# Fitting a nanobody to an aromatic, positively charged site on a DUF4833 protein

A surface that mixes exposed aromatic rings with lysine and arginine poses a chemical problem: a binder must cover the nonpolar patches while accommodating the charges beside them. The site studied here, on a DUF4833 domain-containing protein from Bacteroidota, was of this kind, and the binder was a 116-residue nanobody. All structures and outcomes were computed from models of the complex, and none was measured.

Target sequence: MIKFIFKSVLLLSFGLLSTGLRVAPEDKILFSIGRSKDANEIYYSLNLDKYNRLNAENPIQVYWIKRTRKSKIVPLTWIQQKFAYGIVYLSKSENYAKFRLAAYDKRVFELKKNKNNEFRVFTMSNNVEVEVDRVFIYITGGTFWIPKIPKVELYATLSRTDKKIKETIIP

Starting nanobody: EVQLVESGGGLVQAGGSLRLSCAASGSTFSTSAVGWYRQAPGKQRVVVASIMPDGSTNYSNSVKGRFTISRDNAKNTVYLQMNSLKPEDTAVYYCWLAPSIFDDYWGQGTQVTVSS

Computed backbone of the complex, before any changes:
């Protein structure tokens, strides 16, 4: 289901290849973050070397899809990279990464292969390991450094059953 | 809901100066980070200079000592004084404004061309 949606998005973004940034192929998209403020999303994609291994220095690429601007691909600002949507690696190699998101240190994520030998992002949801599909954050105000986020929704898949789940997080 | 309008771009000879201005509409200018990015043909948009809400400034190494960023909160305007311009400074310069670490707004850009 999500696979067909991503194929359509990838076809629509062929015109963006001329800007030096491009939407990753669907099999390289790991997960995304949506926000209550607008339709723009942050995408997290595999960064593979020419031998199809994880780039050991930077296994995951992070970028905007600005849907309010015709799905334009836009890099993170340095503030967003360092303090918001960026990745803080805890460990990394050619076949594994452990990381947290810059804005949230209470949840650890793992980049590793699933049962189908595909790289996925894993985390714990209610003491069960799940594959992350999407995160949605509700932003209602706050200050520059401390936005007010009353809840976060984690959309994930149980890898054994492919069952979709949702966890509501009060941060 | 924030709109940003750049002005002051143009053609200048190497060694010359330009002053860019960016007027913001909307209510959050004084509590936002503001600044300038630039994009040369075929390259990614990169930071030039920024002012944080506490007033601290940051410059890319390529412009330190030549460019000065400033803001006037009463006029909702951010400026970039560009001195000792080089052909490598040729780019579209974009104003940006961030009300928080999660959000950004961008102007349409103003062309700066530095001839040798």
């Amino acid at each position: 289901m999500i696979k067909f949606i991503f194929k359509s998005v990838l076809l629509l973004s062929f015109g963006l290849l001329s800007t030096g940034l491009r939407v990753a192929p669907e099999d390289k998209i790991l997960f995304s973050i949506g926000r209550s403020k607008d339709a723009n999303e942050i995408y997290y994609s595999l960064n593979l070397d020419k031998y199809n291994r994880l780039n050991a220095e930077n296994p995951i690429q992070v970028y905007w899809i600005k849907r309010t601007r015709k799905s334009k691909i836009v890099p993170l600002t340095w503030i967003q990279q360092k303090f918001a949507y960026g990745i803080v690696y805890l460990s990394k190699s050619e076949n594994y990464a452990k990381f947290r998101l810059a804005a949230y240190d209470k949840r650890v994520f793992e980049l590793k292969k699933n049962k189908n030998n595909e790289f996925r992002v894993f985390t714990m949801s209610n003491n069960v390991e799940v594959e992350v599909d999407r995160v949605f954050i509700y932003i209602t105000g706050g200050t520059f450094w401390i936005p007010k986020i009353p809840k976060v929704e984690l959309y994930a898949t149980l890898s054994r059953t492919d069952k979709k789940i949702k966890e509501t997080i009060i941060p | 809901e924030v709109q940003l309008v750049e002005s002051g771009g143009g053609l200048v000879q190497a060694g010359g100066s330009l002053r860019l201005s960016c007027a913001a509409s909307g209510s959050t200018f004084s509590t936002s980070a503001v600044g300038w990015y630039r994009q040369a043909p075929g390259k990614q948009r990169v930071v030039v200079a920024s002012i944080m809400p506490d007033g601290s400034t940051n410059y890319s190494n390529s412009v330190k000592g030549r460019f000065t960023i400033s803001r006037d909160n009463a006029k909702n305007t951010v400026y970039l004084q560009m001195n000792s311009l080089k052909p490598e400074d040729t780019a579209v310069y974009y104003c940006w404004l961030a009300p928080s670490i999660f959000d950004d707004y961008w102007g349409q850009g103003t062309q700066v061309t530095v001839s040798s």

Residues are numbered sequentially along each chain, without an antibody numbering scheme. Each variant carried one swap in the nanobody and was compared with the working design, the best obtained up to that point.

## 1. S100N

With S100N in place, the target was predicted to be engaged better than by the starting design. Serine and asparagine at this CDR3 position both lay against target F144. Nearby, the backbone of binder F102 traded a hydrogen bond to target R35 for one to Q80, and binder D104 reached target T77, so the benefit may have come from a resettled loop. The swap was kept.

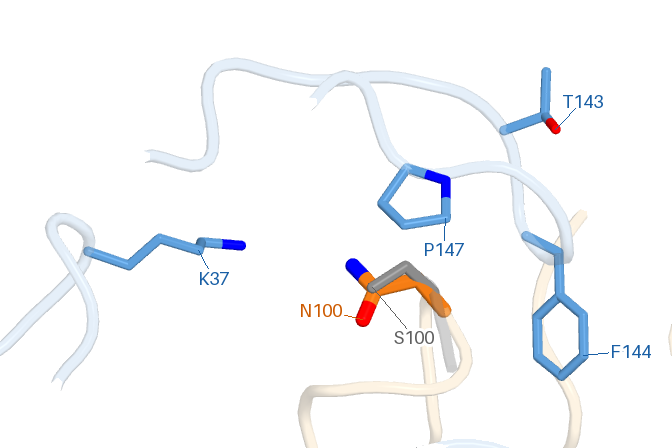
S100N near target K37, T143, F144 and P147, with the old side chain gray, the new one orange and target residues blue. Only one of the repeated predictions is pictured each time, with dashes for its possible hydrogen bonds; the discussion ignores those that don't recur across predictions.

## 2. A33D

A33D made the nanobody a poorer binder in the model. The CDR1 residue still touched target F144, but the nanobody moved. The hydrogen bond from binder Y37 switched from the backbone of target W78 to that of P75, while binder M52 left target W78 and binder P53 left target F144. These losses may have outweighed the new contacts, and alanine stayed.

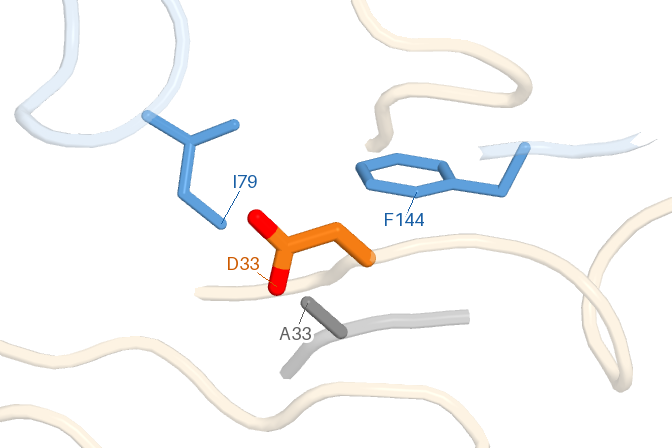
A33D beside target I79 and F144.

## 3. M52W

M52W was expected to lower affinity sharply. In CDR2, methionine had spanned target W78, I79, F144 and W145. Tryptophan missed W78, and the displaced nanobody lost hydrogen bonds to target W78 and Q80. A rigid indole probably fitted this cluster less easily than a flexible chain did, and the swap was dropped.

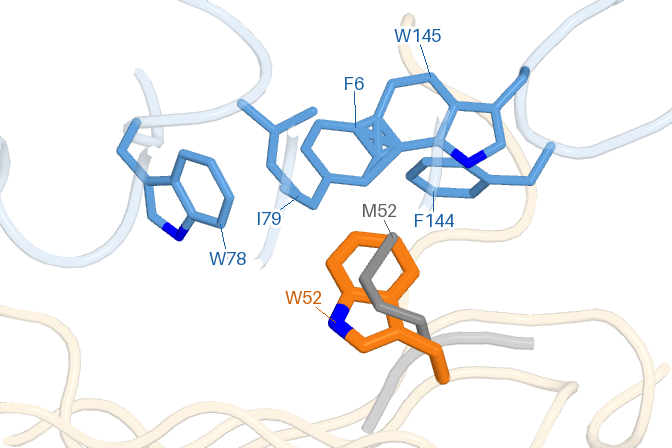
M52W with target F6, W78, I79, F144 and W145, the old binder overlaid on the new pose.

## 4. D103H

The D103H variant was predicted to bind less strongly than the working design. The CDR3 aspartate had formed salt bridges with target R35 and K37. In an altered pose, histidine hydrogen-bonded to the backbone of target S36 and touched D38 and I139. Those contacts apparently could not replace the charge pairing, so aspartate remained.

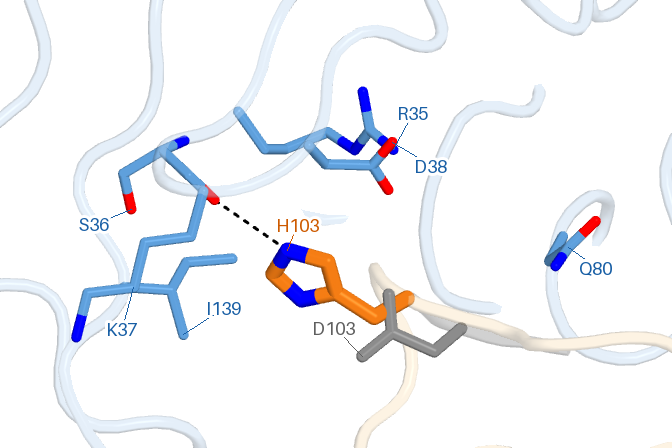
D103H among target R35, S36, K37, D38, Q80 and I139.

## 5. I101H

With I101H, modelled engagement of the target fell. Histidine preserved this CDR3 position's backbone hydrogen bond with target F144, added another to the same backbone and reached target P147. However, it lost target I79, and binder Y37, V47 and M52 lost their contacts with target W78. The largely nonpolar surroundings seemed to suit isoleucine better, and it was retained.

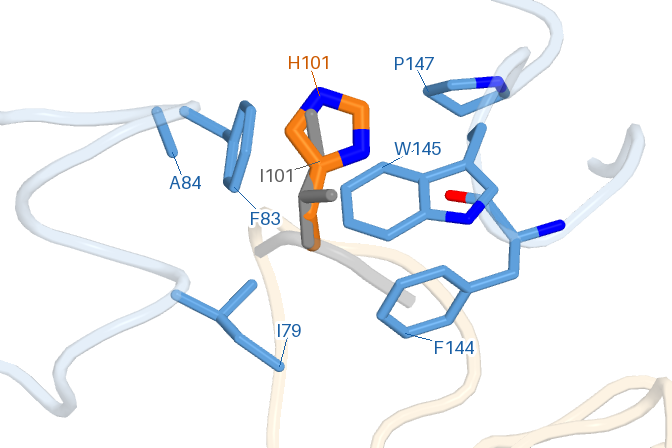
I101H among target I79, F83, A84, F144, W145 and P147.

## 6. D104I

D104I improved predicted binding. The CDR3 aspartate had paired with target K66 and touched T77, whereas isoleucine rested against target W64. The nanobody settled differently: binder Y37 met target V74 and P75, moving its hydrogen bond from W78 to P75, and binder M52 and P53 released target W78 and F144, respectively. Covering an indole in this arrangement was plausibly worth more than the salt bridge. The swap joined S100N in the working design.

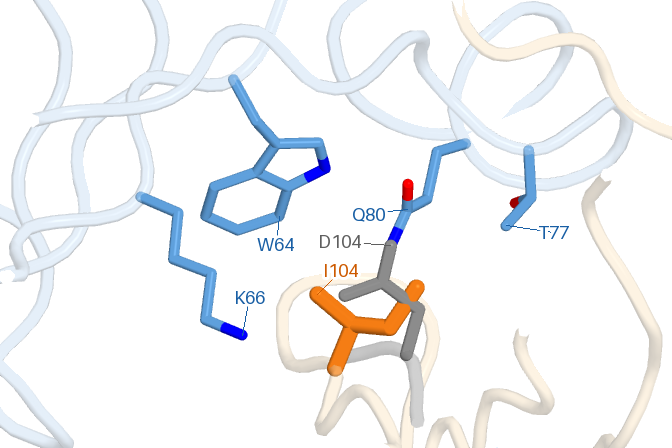
D104I near target W64, K66, T77 and Q80.

## 7. N100L

N100L was expected to leave affinity about the same. Asparagine by then touched target F144 and P147, and leucine touched T143 and P147. Binder I101 gained a backbone hydrogen bond to target Q80, but binder F102 lost target I137 and binder W106 lost target W64. Gains and losses appeared to cancel, and asparagine stayed.

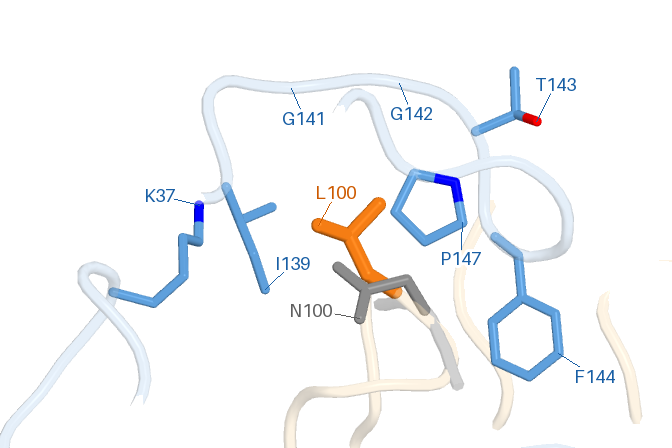
N100L with target K37, I139, G141, G142, T143, F144 and P147.

## 8. T31D

The T31D variant bound about as strongly as the working design in the prediction. Either side chain at this CDR1 position only grazed target F144, which probably left the added charge with little to act on. The swap was not adopted.

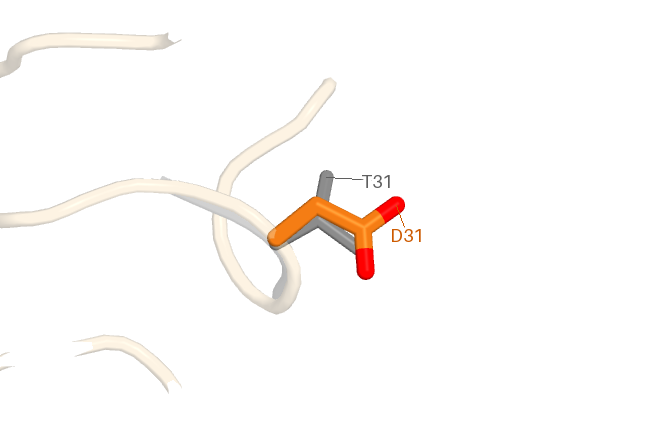
T31D, with no target residue near enough to be drawn.

## 9. F102D

With F102D, predicted engagement was far worse, and the complex could not be modelled reliably. The CDR3 phenylalanine had occupied a pocket formed by target A84, Y85, A103, I137, I139, P147 and I149, with its backbone hydrogen-bonded to Y85. Aspartate would leave much of that space empty and bring a charge into nonpolar surroundings. Phenylalanine was kept.

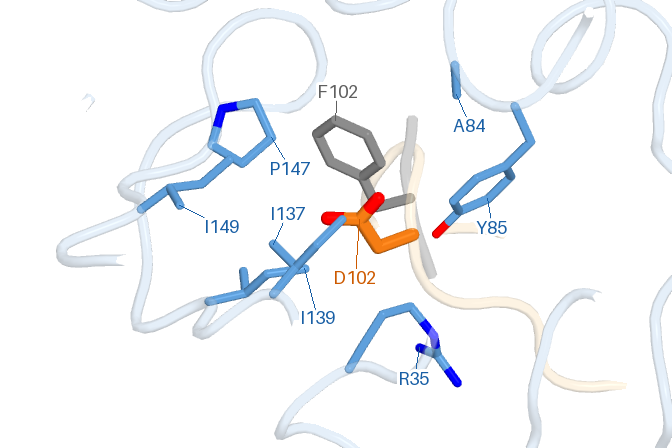
F102D overlaid on the earlier design's pose, with target R35, A84, Y85, I137, I139, P147 and I149.

## 10. Y59F

Y59F made no appreciable difference to computed binding. With or without its hydroxyl, this CDR2 ring lay at the fringe of target W78, suggesting that the hydroxyl contributed little. The working design kept tyrosine.

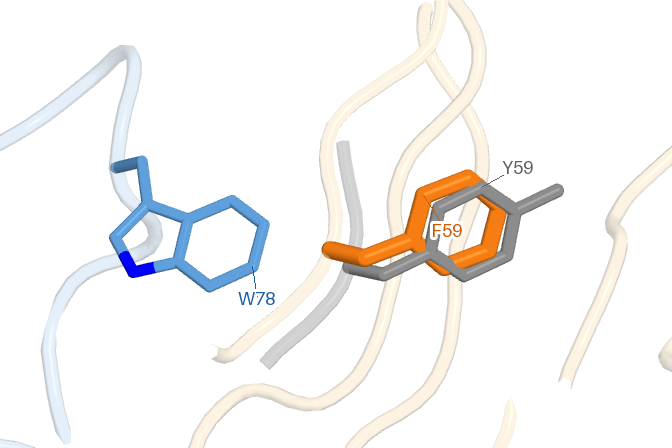
Y59F near target W78.

## 11. I104V

I104V was expected to reduce affinity greatly. Valine still touched target W64 and added T77 and Q80. However, binder W106 lost target W64, and binder Y37 left target V74 and P75 to hydrogen-bond to W78 again. Isoleucine's extra carbon may have supported the arrangement it had introduced, although the contacts did not fully explain so large a loss. Isoleucine stayed.

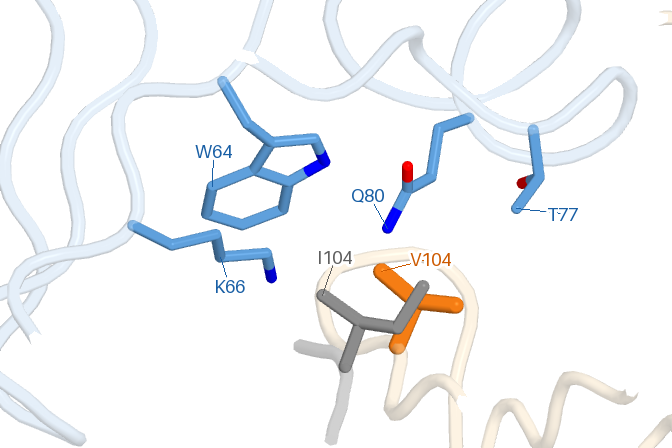
I104V near target W64, K66, T77 and Q80.

## 12. D103S

The D103S variant was predicted to bind far less strongly than the working design, and no dependable pose emerged. Aspartate had been forming a salt bridge with target R35 while lying against K37. Serine, like histidine before it, lacked a negative charge, which pointed to the carboxylate as the important feature. The swap was discarded.

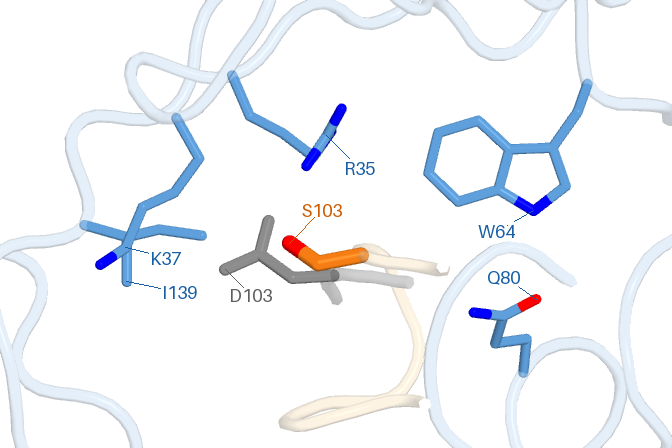
D103S overlaid on the earlier design's pose, with target R35, K37, W64, Q80 and I139.

## 13. S50Y

With S50Y, the modelled nanobody engaged the target much less well. The small CDR2 serine had sat against target W78. Tyrosine met I79 instead, and binder Y37 lost its packing against target P75. There was probably too little room for a ring, and serine was retained.

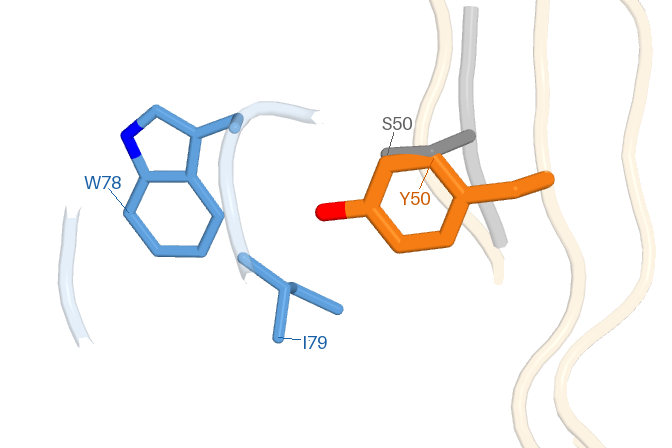
S50Y beside target W78 and I79.

## 14. F102G

F102G made predicted binding much worse and left the nanobody without a credible placement. Glycine removed the ring that had filled the pocket around target Y85, I139 and I149. Since it introduced no charge, an unfilled pocket was the simplest explanation shared with F102D, though a more flexible loop may have contributed. Phenylalanine again stayed.

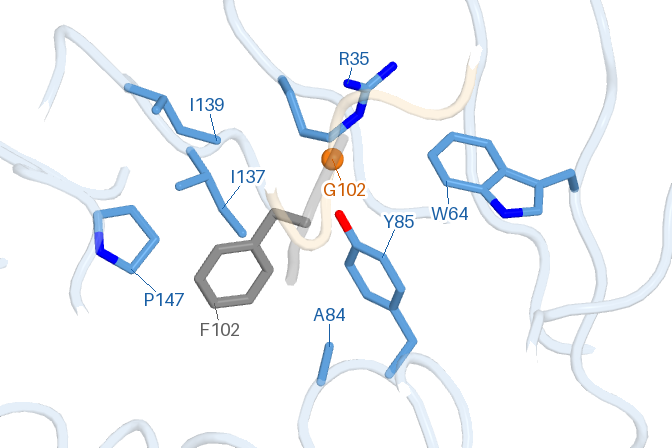
F102G overlaid on the earlier design's pose, with target R35, W64, A84, Y85, I137, I139 and P147.

## 15. A33D

A33D, this time in a nanobody carrying I104, was expected to raise affinity. Aspartate touched target F144 as alanine had, and the backbone of binder D103 gained a hydrogen bond to target Q80. Only D104I separated this variant from variant 2. That swap had already given up the W78 and F144 contacts whose loss accompanied A33D earlier, so the aspartate may now have come without that cost. It entered the working design.

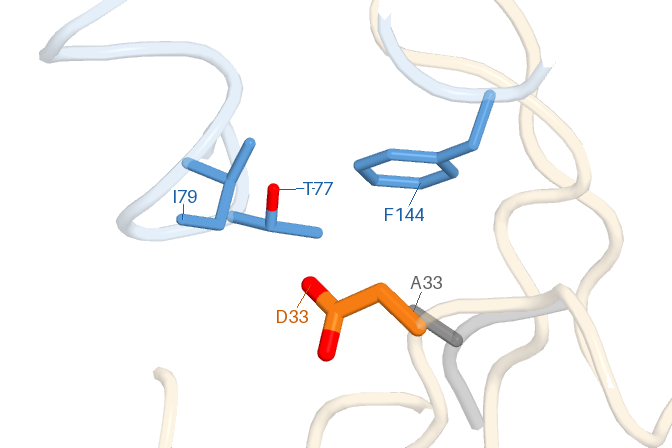
A33D near target T77, I79 and F144.

## 16. D33I

The D33I variant was predicted to bind far less strongly than the working design. Isoleucine also touched target F144, but the nanobody moved: binder V47 and S50 left target W78, while binder Q44 reached target L21 and R22. The branched side chain may have fitted poorly despite its nonpolar neighbor, and aspartate was kept.

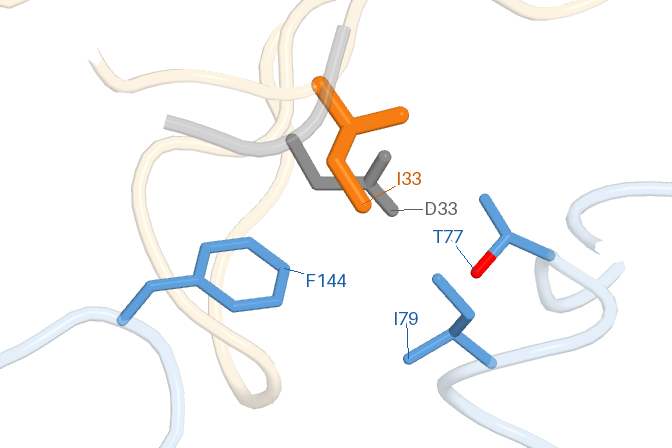
D33I near target T77, I79 and F144.

## The resulting design and what the target favors

The best design overall was variant 15, A33D + S100N + D104I. It was predicted to bind far better than the starting nanobody, with a confidently modelled interface.

Final nanobody: EVQLVESGGGLVQAGGSLRLSCAASGSTFSTSDVGWYRQAPGKQRVVVASIMPDGSTNYSNSVKGRFTISRDNAKNTVYLQMNSLKPEDTAVYYCWLAPNIFDIYWGQGTQVTVSS

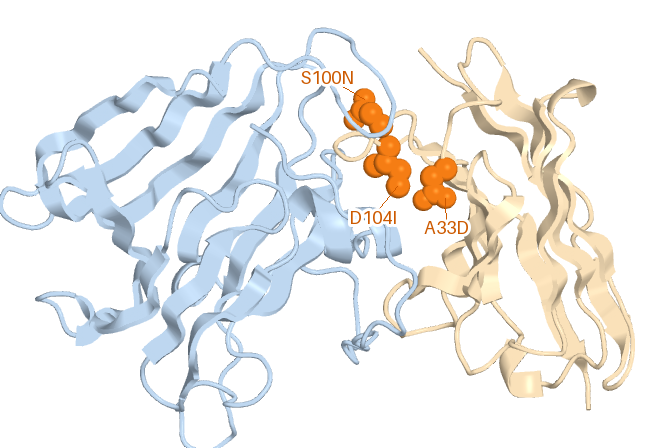
The final complex, with the target pale blue, the binder pale orange and the side chains changed from the start shown as orange spheres.

The predictions favored an interface built on CDR3. Binder position 102 needed a large nonpolar group, here phenylalanine, in the pocket around target Y85, I139 and I149. Position 103 needed a negative charge beside target R35 and K37. Isoleucine suited position 101, against target F144 and W145, and position 104, against target W64, where it outperformed both a salt-bridging aspartate and the shorter valine. At position 100, asparagine improved on serine and leucine did about as well.

Around this core, the models preferred a small residue at binder position 50, next to target W78, and flexible methionine at 52, next to target I79. Aspartate was favored at 33, but only alongside I104. The swaps at peripheral positions 31 and 59 mattered little.

The changes to avoid, by these predictions, were emptying the pocket at 102, removing the charge at 103, shortening I104, and placing histidine at 101, large rings at 50 or 52, or isoleucine at 33.